A binder for this site on a bacterial NlpC/P60 domain-containing protein must cover nonpolar side chains that lie among arginines and acidic residues. Burying the nonpolar surface is favorable, but taking water away from a nearby charge is costly unless a suitable partner replaces it.

The target sequence is: MIAPAAPAAAIAEAFTNRFVSAEIGWLEDDRGWAGTHCFGLVRLVLLEDHGIFVPDYGPARDRHERLRDGAARTPFRPVSKAVQNPVERRPYDVVTFDAAGFDDHCGIVATPRLMLHLSKRVGYARVDRIDIGWGAVSGVFRHESLL

The starting design, a 66-residue minibinder, is: MPETLEELEARHQREQAEFDRQLEVINARRAAGEPGAEEAYREWLRAQFAAQDQFNRELREVLRRQ

Here is the predicted structure of the unmutated complex.
Amino acid sequence: MIAPAAPAAAIAEAFTNRFVSAEIGWLEDDRGWAGTHCFGLVRLVLLEDHGIFVPDYGPARDRHERLRDGAARTPFRPVSKAVQNPVERRPYDVVTFDAAGFDDHCGIVATPRLMLHLSKRVGYARVDRIDIGWGAVSGVFRHESLL
Amino acid sequence: MPETLEELEARHQREQAEFDRQLEVINARRAAGEPGAEEAYREWLRAQFAAQDQFNRELREVLRRQ
Repeated sequence: MIAPAAPAAAIAEAFTNRFVSAEIGWLEDDRGWAGTHCFGLVRLVLLEDHGIFVPDYGPARDRHERLRDGAARTPFRPVSKAVQNPVERRPYDVVTFDAAGFDDHCGIVATPRLMLHLSKRVGYARVDRIDIGWGAVSGVFRHESLL
Repeated sequence: MPETLEELEARHQREQAEFDRQLEVINARRAAGEPGAEEAYREWLRAQFAAQDQFNRELREVLRRQ
């Protein structure tokens, strides 16, 4: 039996629990635990759990482009040539979504199929499936210190 | 007895596996061009979102009890 025993995800879910419990709400500004946006949540998690400082790269619509510009601005590296291969996703990877020109969105991987993320649509930080309902994954990135 | 976090996650995974099985059937109907298949997909998607909303409510409640 494979699927129901995958609470191996519990390690990733353990890191997400305190961010879910804090009931972090959506804000246009990044105020950390007091409220933030999709990328601000990624910044908060990496800072709190790994001491990794990620700069604010400006407006939300540019963030996935800026993650890909790692050699110039950020030590994030693409994880996979095939962004649709969930088995290569690891906890604390950053997933990005190409929302067809309106809203870029991102989350932080909890398990290969689940992310912790914070969207304006829902309004609070929570755990959702990566591959259903948020558009196509446009990239998966891993910080160099987590390689 | 209230569910533990592990019990909640296991139940959610079982429920999501059933959603995935339903989606396979729906996608086969869509590929075949069957009338009504696209509406079945939209209904499935609404139910899937409702299930995710419910999981997140239950997750927060379980975490509050710890």

All structures and binding effects described here are computed, and none has been measured. Initially, the binder's first helix presents polar side chains to the target, while its second offers a mixture of aromatic, aliphatic and polar ones. Each variant is compared with the parent sequence, meaning the best design so far.

The variant carrying L45I and N56Y, both in the second helix, is predicted to bind far more weakly. In the parent, Leu45 only grazes target Ile132, whereas Asn56 rests against target Arg126 and hydrogen-bonds to the backbone of target Val127. The variant has no reliable placement. A bulky tyrosine probably cannot reproduce the small amide's bond, although the two changes are not separated.

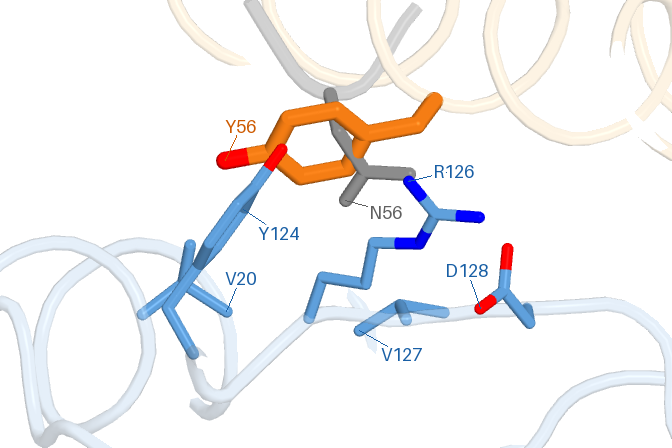
N56Y is shown near target Tyr124, Arg126 and Val127, with the old side chain gray, the new one orange and target residues blue. Dashes in these pictures mark polar contacts in a single prediction; the discussion ignores those that don't recur across predictions.

With E9D and Q16E in the first helix, the binder is predicted to bind more tightly. Glu9 sits near the like charge of target Glu13; the shorter Asp9 instead contacts target Ala10, Ile11 and Ala12, hydrogen-bonding to the backbone of the latter two. Glu16 turns a hydrogen bond with target Arg129 into a salt bridge, and binder Leu5 and His12 gain contact with target Ala12 and Leu114, respectively. Either change may improve the charge match, and both enter the parent sequence.

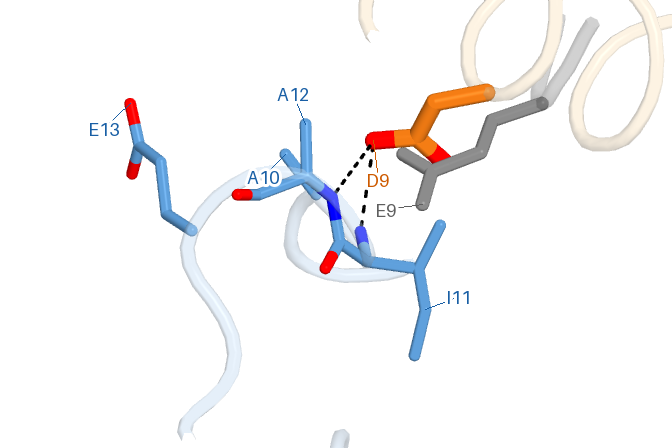
E9D is shown beside target Ala10, Ile11, Ala12 and Glu13.

Combining D9E and D20E gives a variant that greatly underperforms in silico. The parent's Asp9 bonds to the target backbone, and its Asp20 forms salt bridges with target Arg113 and Arg129. No dependable complex emerges even though both charges are preserved, which suggests that side-chain length matters at one or both positions.

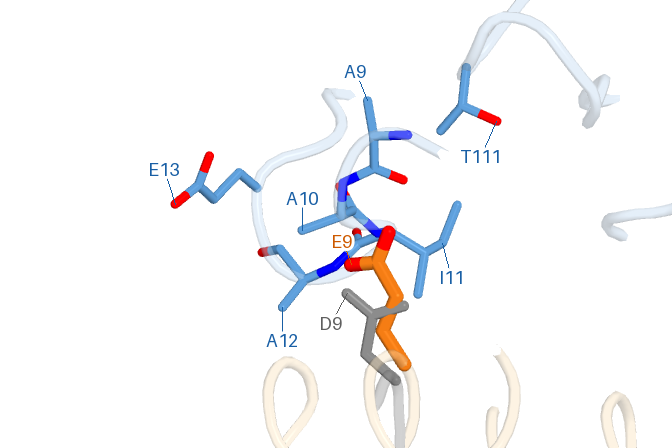
D9E is overlaid on the parent's pose near target Ile11, Ala12 and Glu13.

D20E with R64K is predicted to bind far more weakly. Binder Arg64 has no persistent target contact in this parent, so suspicion falls on position 20. An extra methylene could misplace the carboxylate relative to the target arginines, but the variant's position is too uncertain to show this.

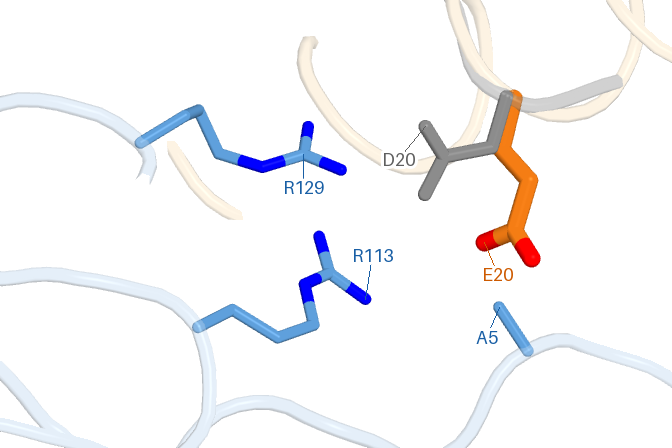
D20E is overlaid on the parent's pose beside target Arg113 and Arg129.

The pair E6A and F55Q underperforms in silico by a wide margin. Binder Glu6 only brushes target Ala12, while Phe55, in the binder's second helix, lies against target Val127. Replacing that nonpolar ring with an amide is the likelier cause, though the variant yields no trustworthy arrangement to inspect.

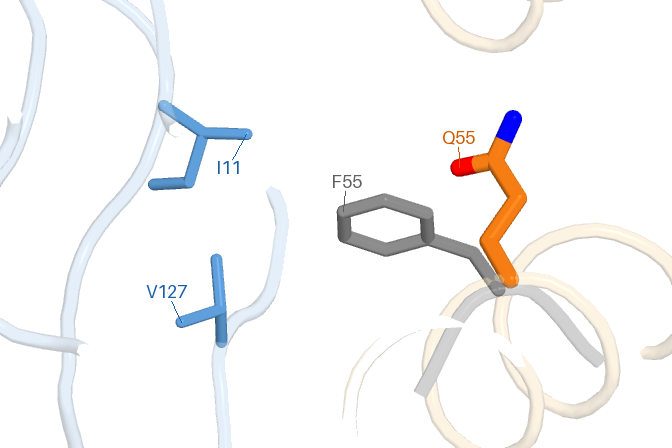
F55Q is superimposed on the parent's pose near target Ile11 and Val127.

When D9L accompanies F55M, the binder is predicted to bind much more weakly. Leucine cannot make the side-chain hydrogen bonds of binder Asp9, and flexible methionine may cover target Val127 less well than phenylalanine. Either loss could explain why the model cannot place this variant securely.

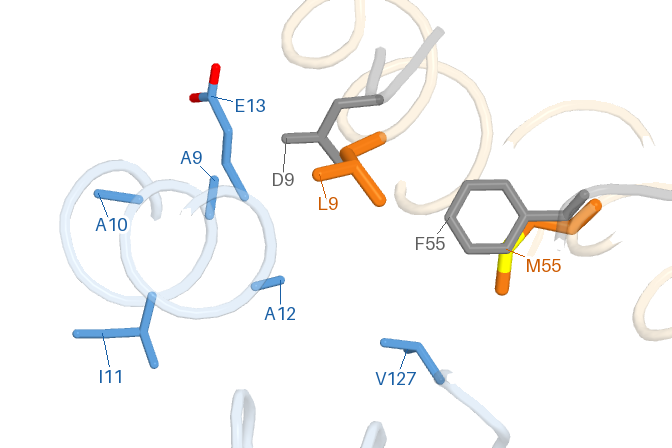
D9L and F55M are shown with target Ile11, Ala12 and Val127.

F49W together with L59F performs about as well as the parent in silico. Binder Trp49 keeps the contact with target Gly133, and Phe59 extends the leucine's contact with target Val20 to target Ile11 and Val127. Binder Gln52 also engages target Asp128 and Arg129. Larger rings appear to fit, but the added contacts bring no evident benefit, and neither change is kept.

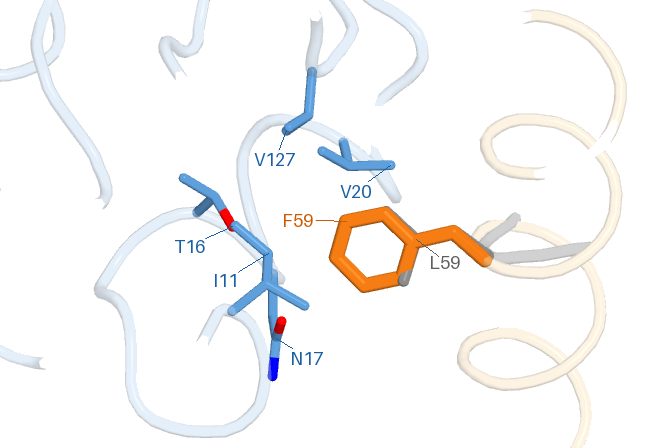
L59F is shown among target Ile11, Val20 and Val127.

The variant with E16R and F49L is predicted to bind far more weakly. Arginine replaces the acidic partner of target Arg129 with a like charge, while leucine removes the ring that covers target Gly133. Repulsion is a plausible explanation, but the bound geometry is unresolved and both changes may contribute.

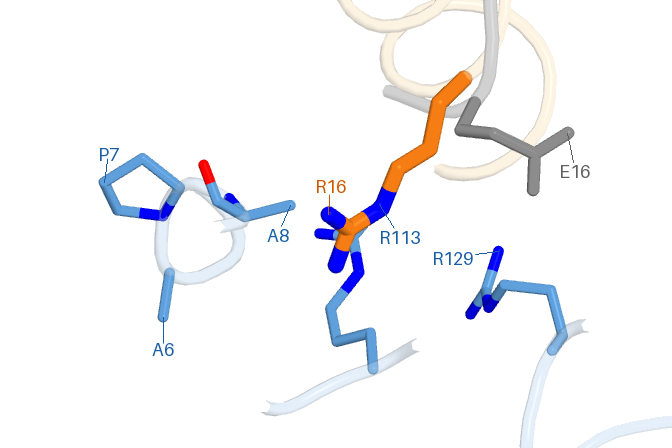
E16R is overlaid on the parent's pose near target Arg113 and Arg129.

Changed by D53S and F55E, the binder greatly underperforms in silico. Its Asp53 salt bridge to target Arg126 disappears, and serine finds no lasting partner. Binder Glu55 pairs with that arginine instead, giving up the phenylalanine's contact with target Val127, and the binder sits differently. Relocating the charge apparently does not replace the original arrangement.

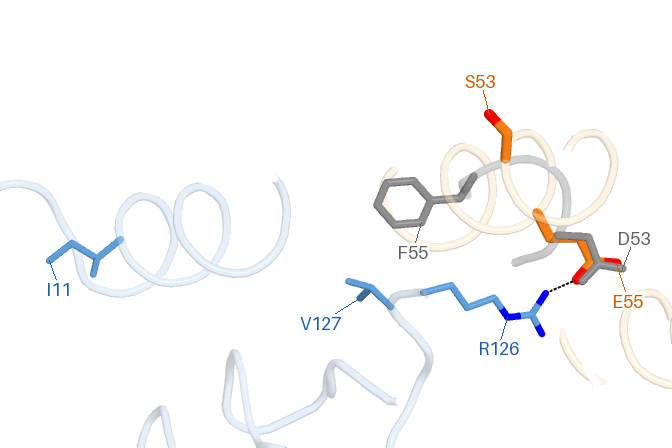
F55E and D53S are shown with target Ile11, Arg126 and Val127.

D20A with R60F is predicted to bind much more weakly. Alanine removes the carboxylate that pairs with target Arg113 and Arg129, and phenylalanine replaces an arginine lying against target Glu23 and Tyr124. No convincing complex is obtained. This fits a need for binder Asp20, without clearing the change at position 60.

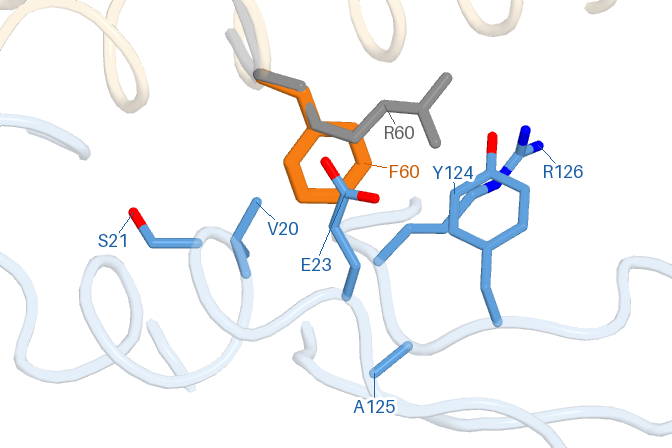
R60F is superimposed on the parent's pose beside target Glu23 and Tyr124.

The combination of D9E and E61D underperforms in silico. Binder Glu9 loses the aspartate's backbone hydrogen bonds, touches target Ala9 and again approaches the negative charge of target Glu13. Binder position 61 makes no sustained target contact in either form, so the shorter acid probably suits position 9 better.

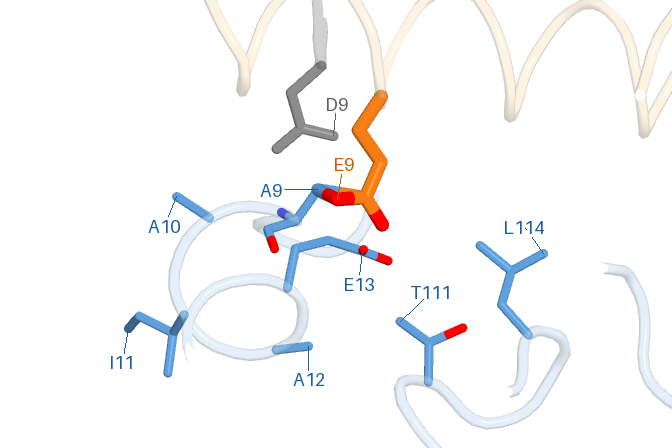
D9E is shown near target Ala9, Ile11, Ala12 and Glu13.

L5I and R60I leave predicted binding essentially unchanged. Binder Ile5 still meets target Ala12, while Ile60 retains contact with target Glu23 but loses target Tyr124. New packing of binder Asn56 against target Val127, and of binder Leu63 against target Ser21, may compensate. Arginine thus seems dispensable at position 60, and the parent sequence is retained.

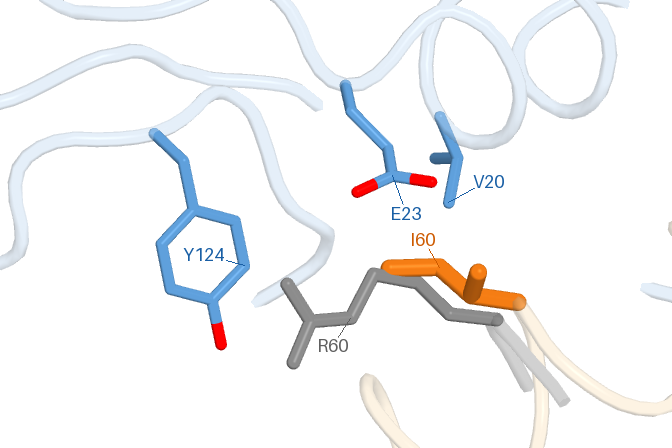
R60I is shown with target Val20, Glu23 and Tyr124.

With L5M and E24Q, the binder is predicted to bind more weakly. Its Met5 gives up the leucine's contact with target Ala12 and only skims target Asn17, while position 24 has no stable target partner before or after. The lost packing may be responsible, and a new salt bridge between binder Arg60 and target Glu23 does not rescue the variant.

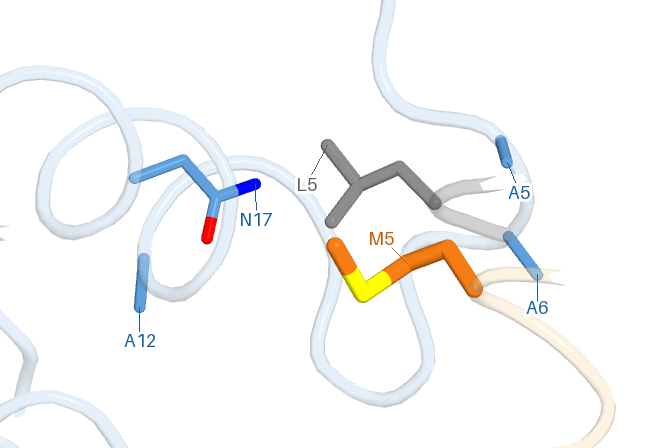
L5M is shown near target Ala12 and Asn17.

D20E paired with L63H underperforms severely in silico. The parent's Leu63, near the end of the second helix, rests on target Asn17 and Val20, where a more polar histidine may fit poorly. The variant cannot be positioned reliably, however, and lengthening binder Asp20 could account for the result by itself.

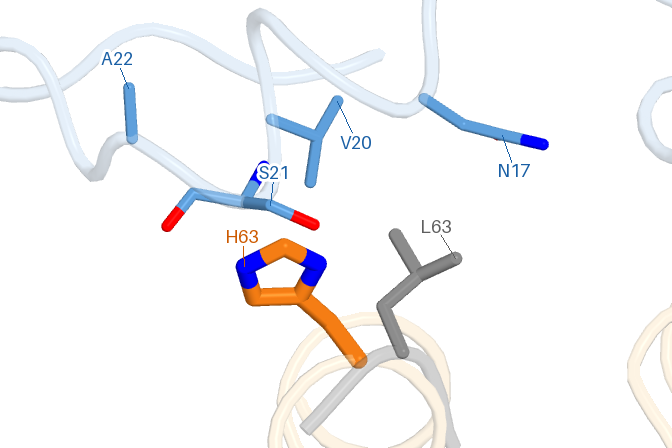
L63H is overlaid on the parent's pose beside target Asn17, Val20 and Ser21.

The variant carrying D9W and Q48F outperforms the parent in silico. Binder Trp9 trades the aspartate's backbone bonds for packing against target Glu13 and Val127 and a hydrogen bond to target Asn17, roles that suit an uncharged indole with a donor NH. Binder Phe48 keeps the glutamine's contact with target Ile132 and adds target Arg129, whose flat guanidinium and aliphatic stem can both accommodate a ring.

Elsewhere, binder Leu5 moves from target Ala12 to Asn17, binder Phe49 reaches target Ile132, and binder Gln52 hydrogen-bonds to target Asp128, while binder His12 leaves target Leu114. The gain cannot be assigned to either change alone, and both pass into the parent sequence.

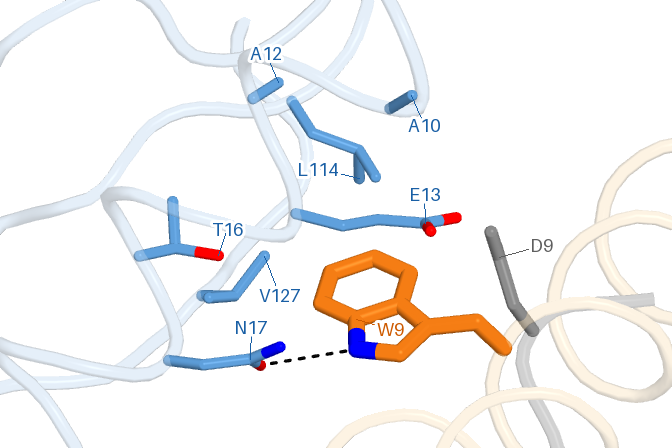
D9W is shown among target Glu13, Asn17 and Val127.

N56L with L63F is predicted to bind far more weakly. Leucine cannot supply the hydrogen bond from binder Asn56 to the target Val127 backbone, and phenylalanine may crowd target Asn17, Val20 and Ser21, which binder Leu63 now covers. As with the earlier replacement of Asn56, no credible binding mode remains, which points toward the amide without isolating it.

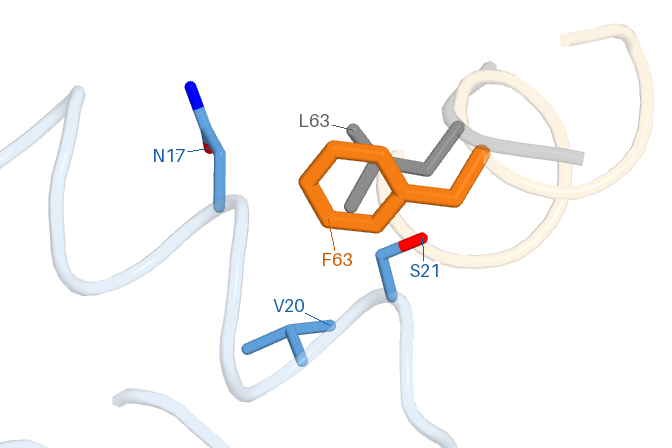
L63F is superimposed on the parent's pose near target Asn17, Val20 and Ser21.

Together, E16Y and D20E greatly underperform in silico. Binder Tyr16 contacts target Leu114 in place of the salt bridge to target Arg129, and binder Phe49 loses target Ile132. Binder Glu20 still pairs with target Arg129, as Asp20 does in this parent, so preserving that pairing appears insufficient.

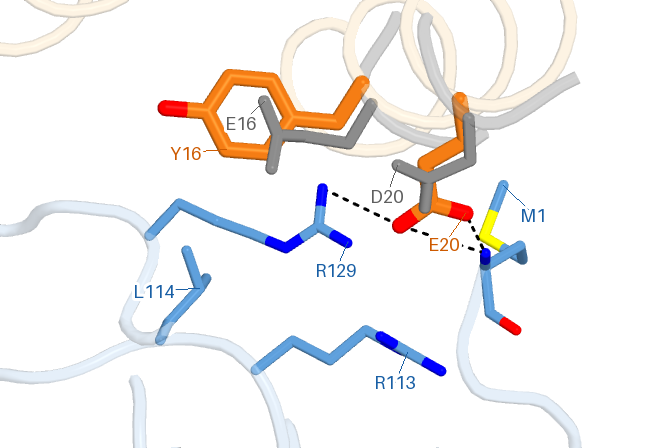
D20E and E16Y are shown with target Arg113, Leu114 and Arg129.

W9D with A51F is predicted to bind about as tightly as the parent. The tryptophan's contacts vanish, and neither binder Asp9 nor position 51 engages the target steadily. The contacts recently gained by binder Leu5, Phe49 and Gln52 also disappear, so the contacts do not explain the tie. It hints that binder Phe48 matters more than Trp9, although A51F confounds the comparison. Neither change is adopted.

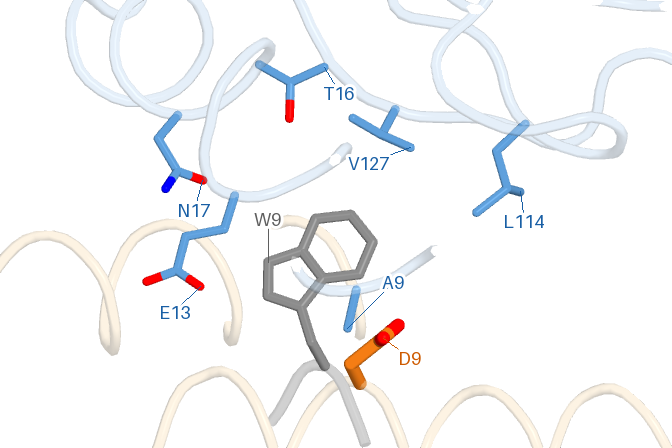
W9D is shown near target Glu13, Asn17 and Val127.

The best design overall differs from the start by E9W, Q16E and Q48F. It is predicted to bind far more tightly than the starting design, and its interface is modelled with confidence.

Its sequence is: MPETLEELWARHQREEAEFDRQLEVINARRAAGEPGAEEAYREWLRAFFAAQDQFNRELREVLRRQ

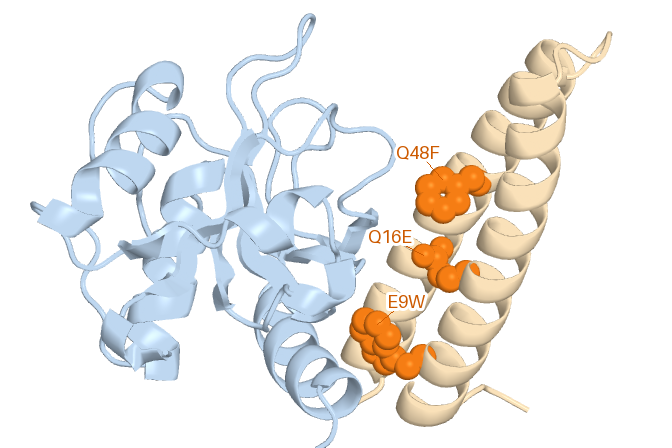
The whole final complex is shown with the target pale blue, the binder pale orange and the side chains introduced by E9W, Q16E and Q48F as orange spheres.

The predictions favor a first helix that presents Glu16 and Asp20 to target Arg129. Every variant that lengthens or removes Asp20 fares much worse, as do those placing arginine or tyrosine at position 16, though each carries a second change. Binder position 9 accepts either a short aspartate or a tryptophan, whereas glutamate, which approaches target Glu13, appears unfavorable, and leucine has no support.

On the second helix, the predictions favor aromatic Trp44, Phe48 and Phe49 around target Ile132, with Gln52 bonding to target Asp128 and Asp53 paired with target Arg126. Target Val127 is best served by the ring of binder Phe55 and by the amide of binder Asn56 at its backbone. Nonpolar residues at binder positions 59 and 63 cover target Val20, with leucine the safest choice at 63. Binder Arg60 and Arg64 pair with target Glu23, although position 60 also tolerates isoleucine in an earlier parent. The changes to avoid are those that disturb the acids facing target Arg129, remove the ring at binder position 55, or exchange the amide at position 56 for a hydrophobic or bulky side chain.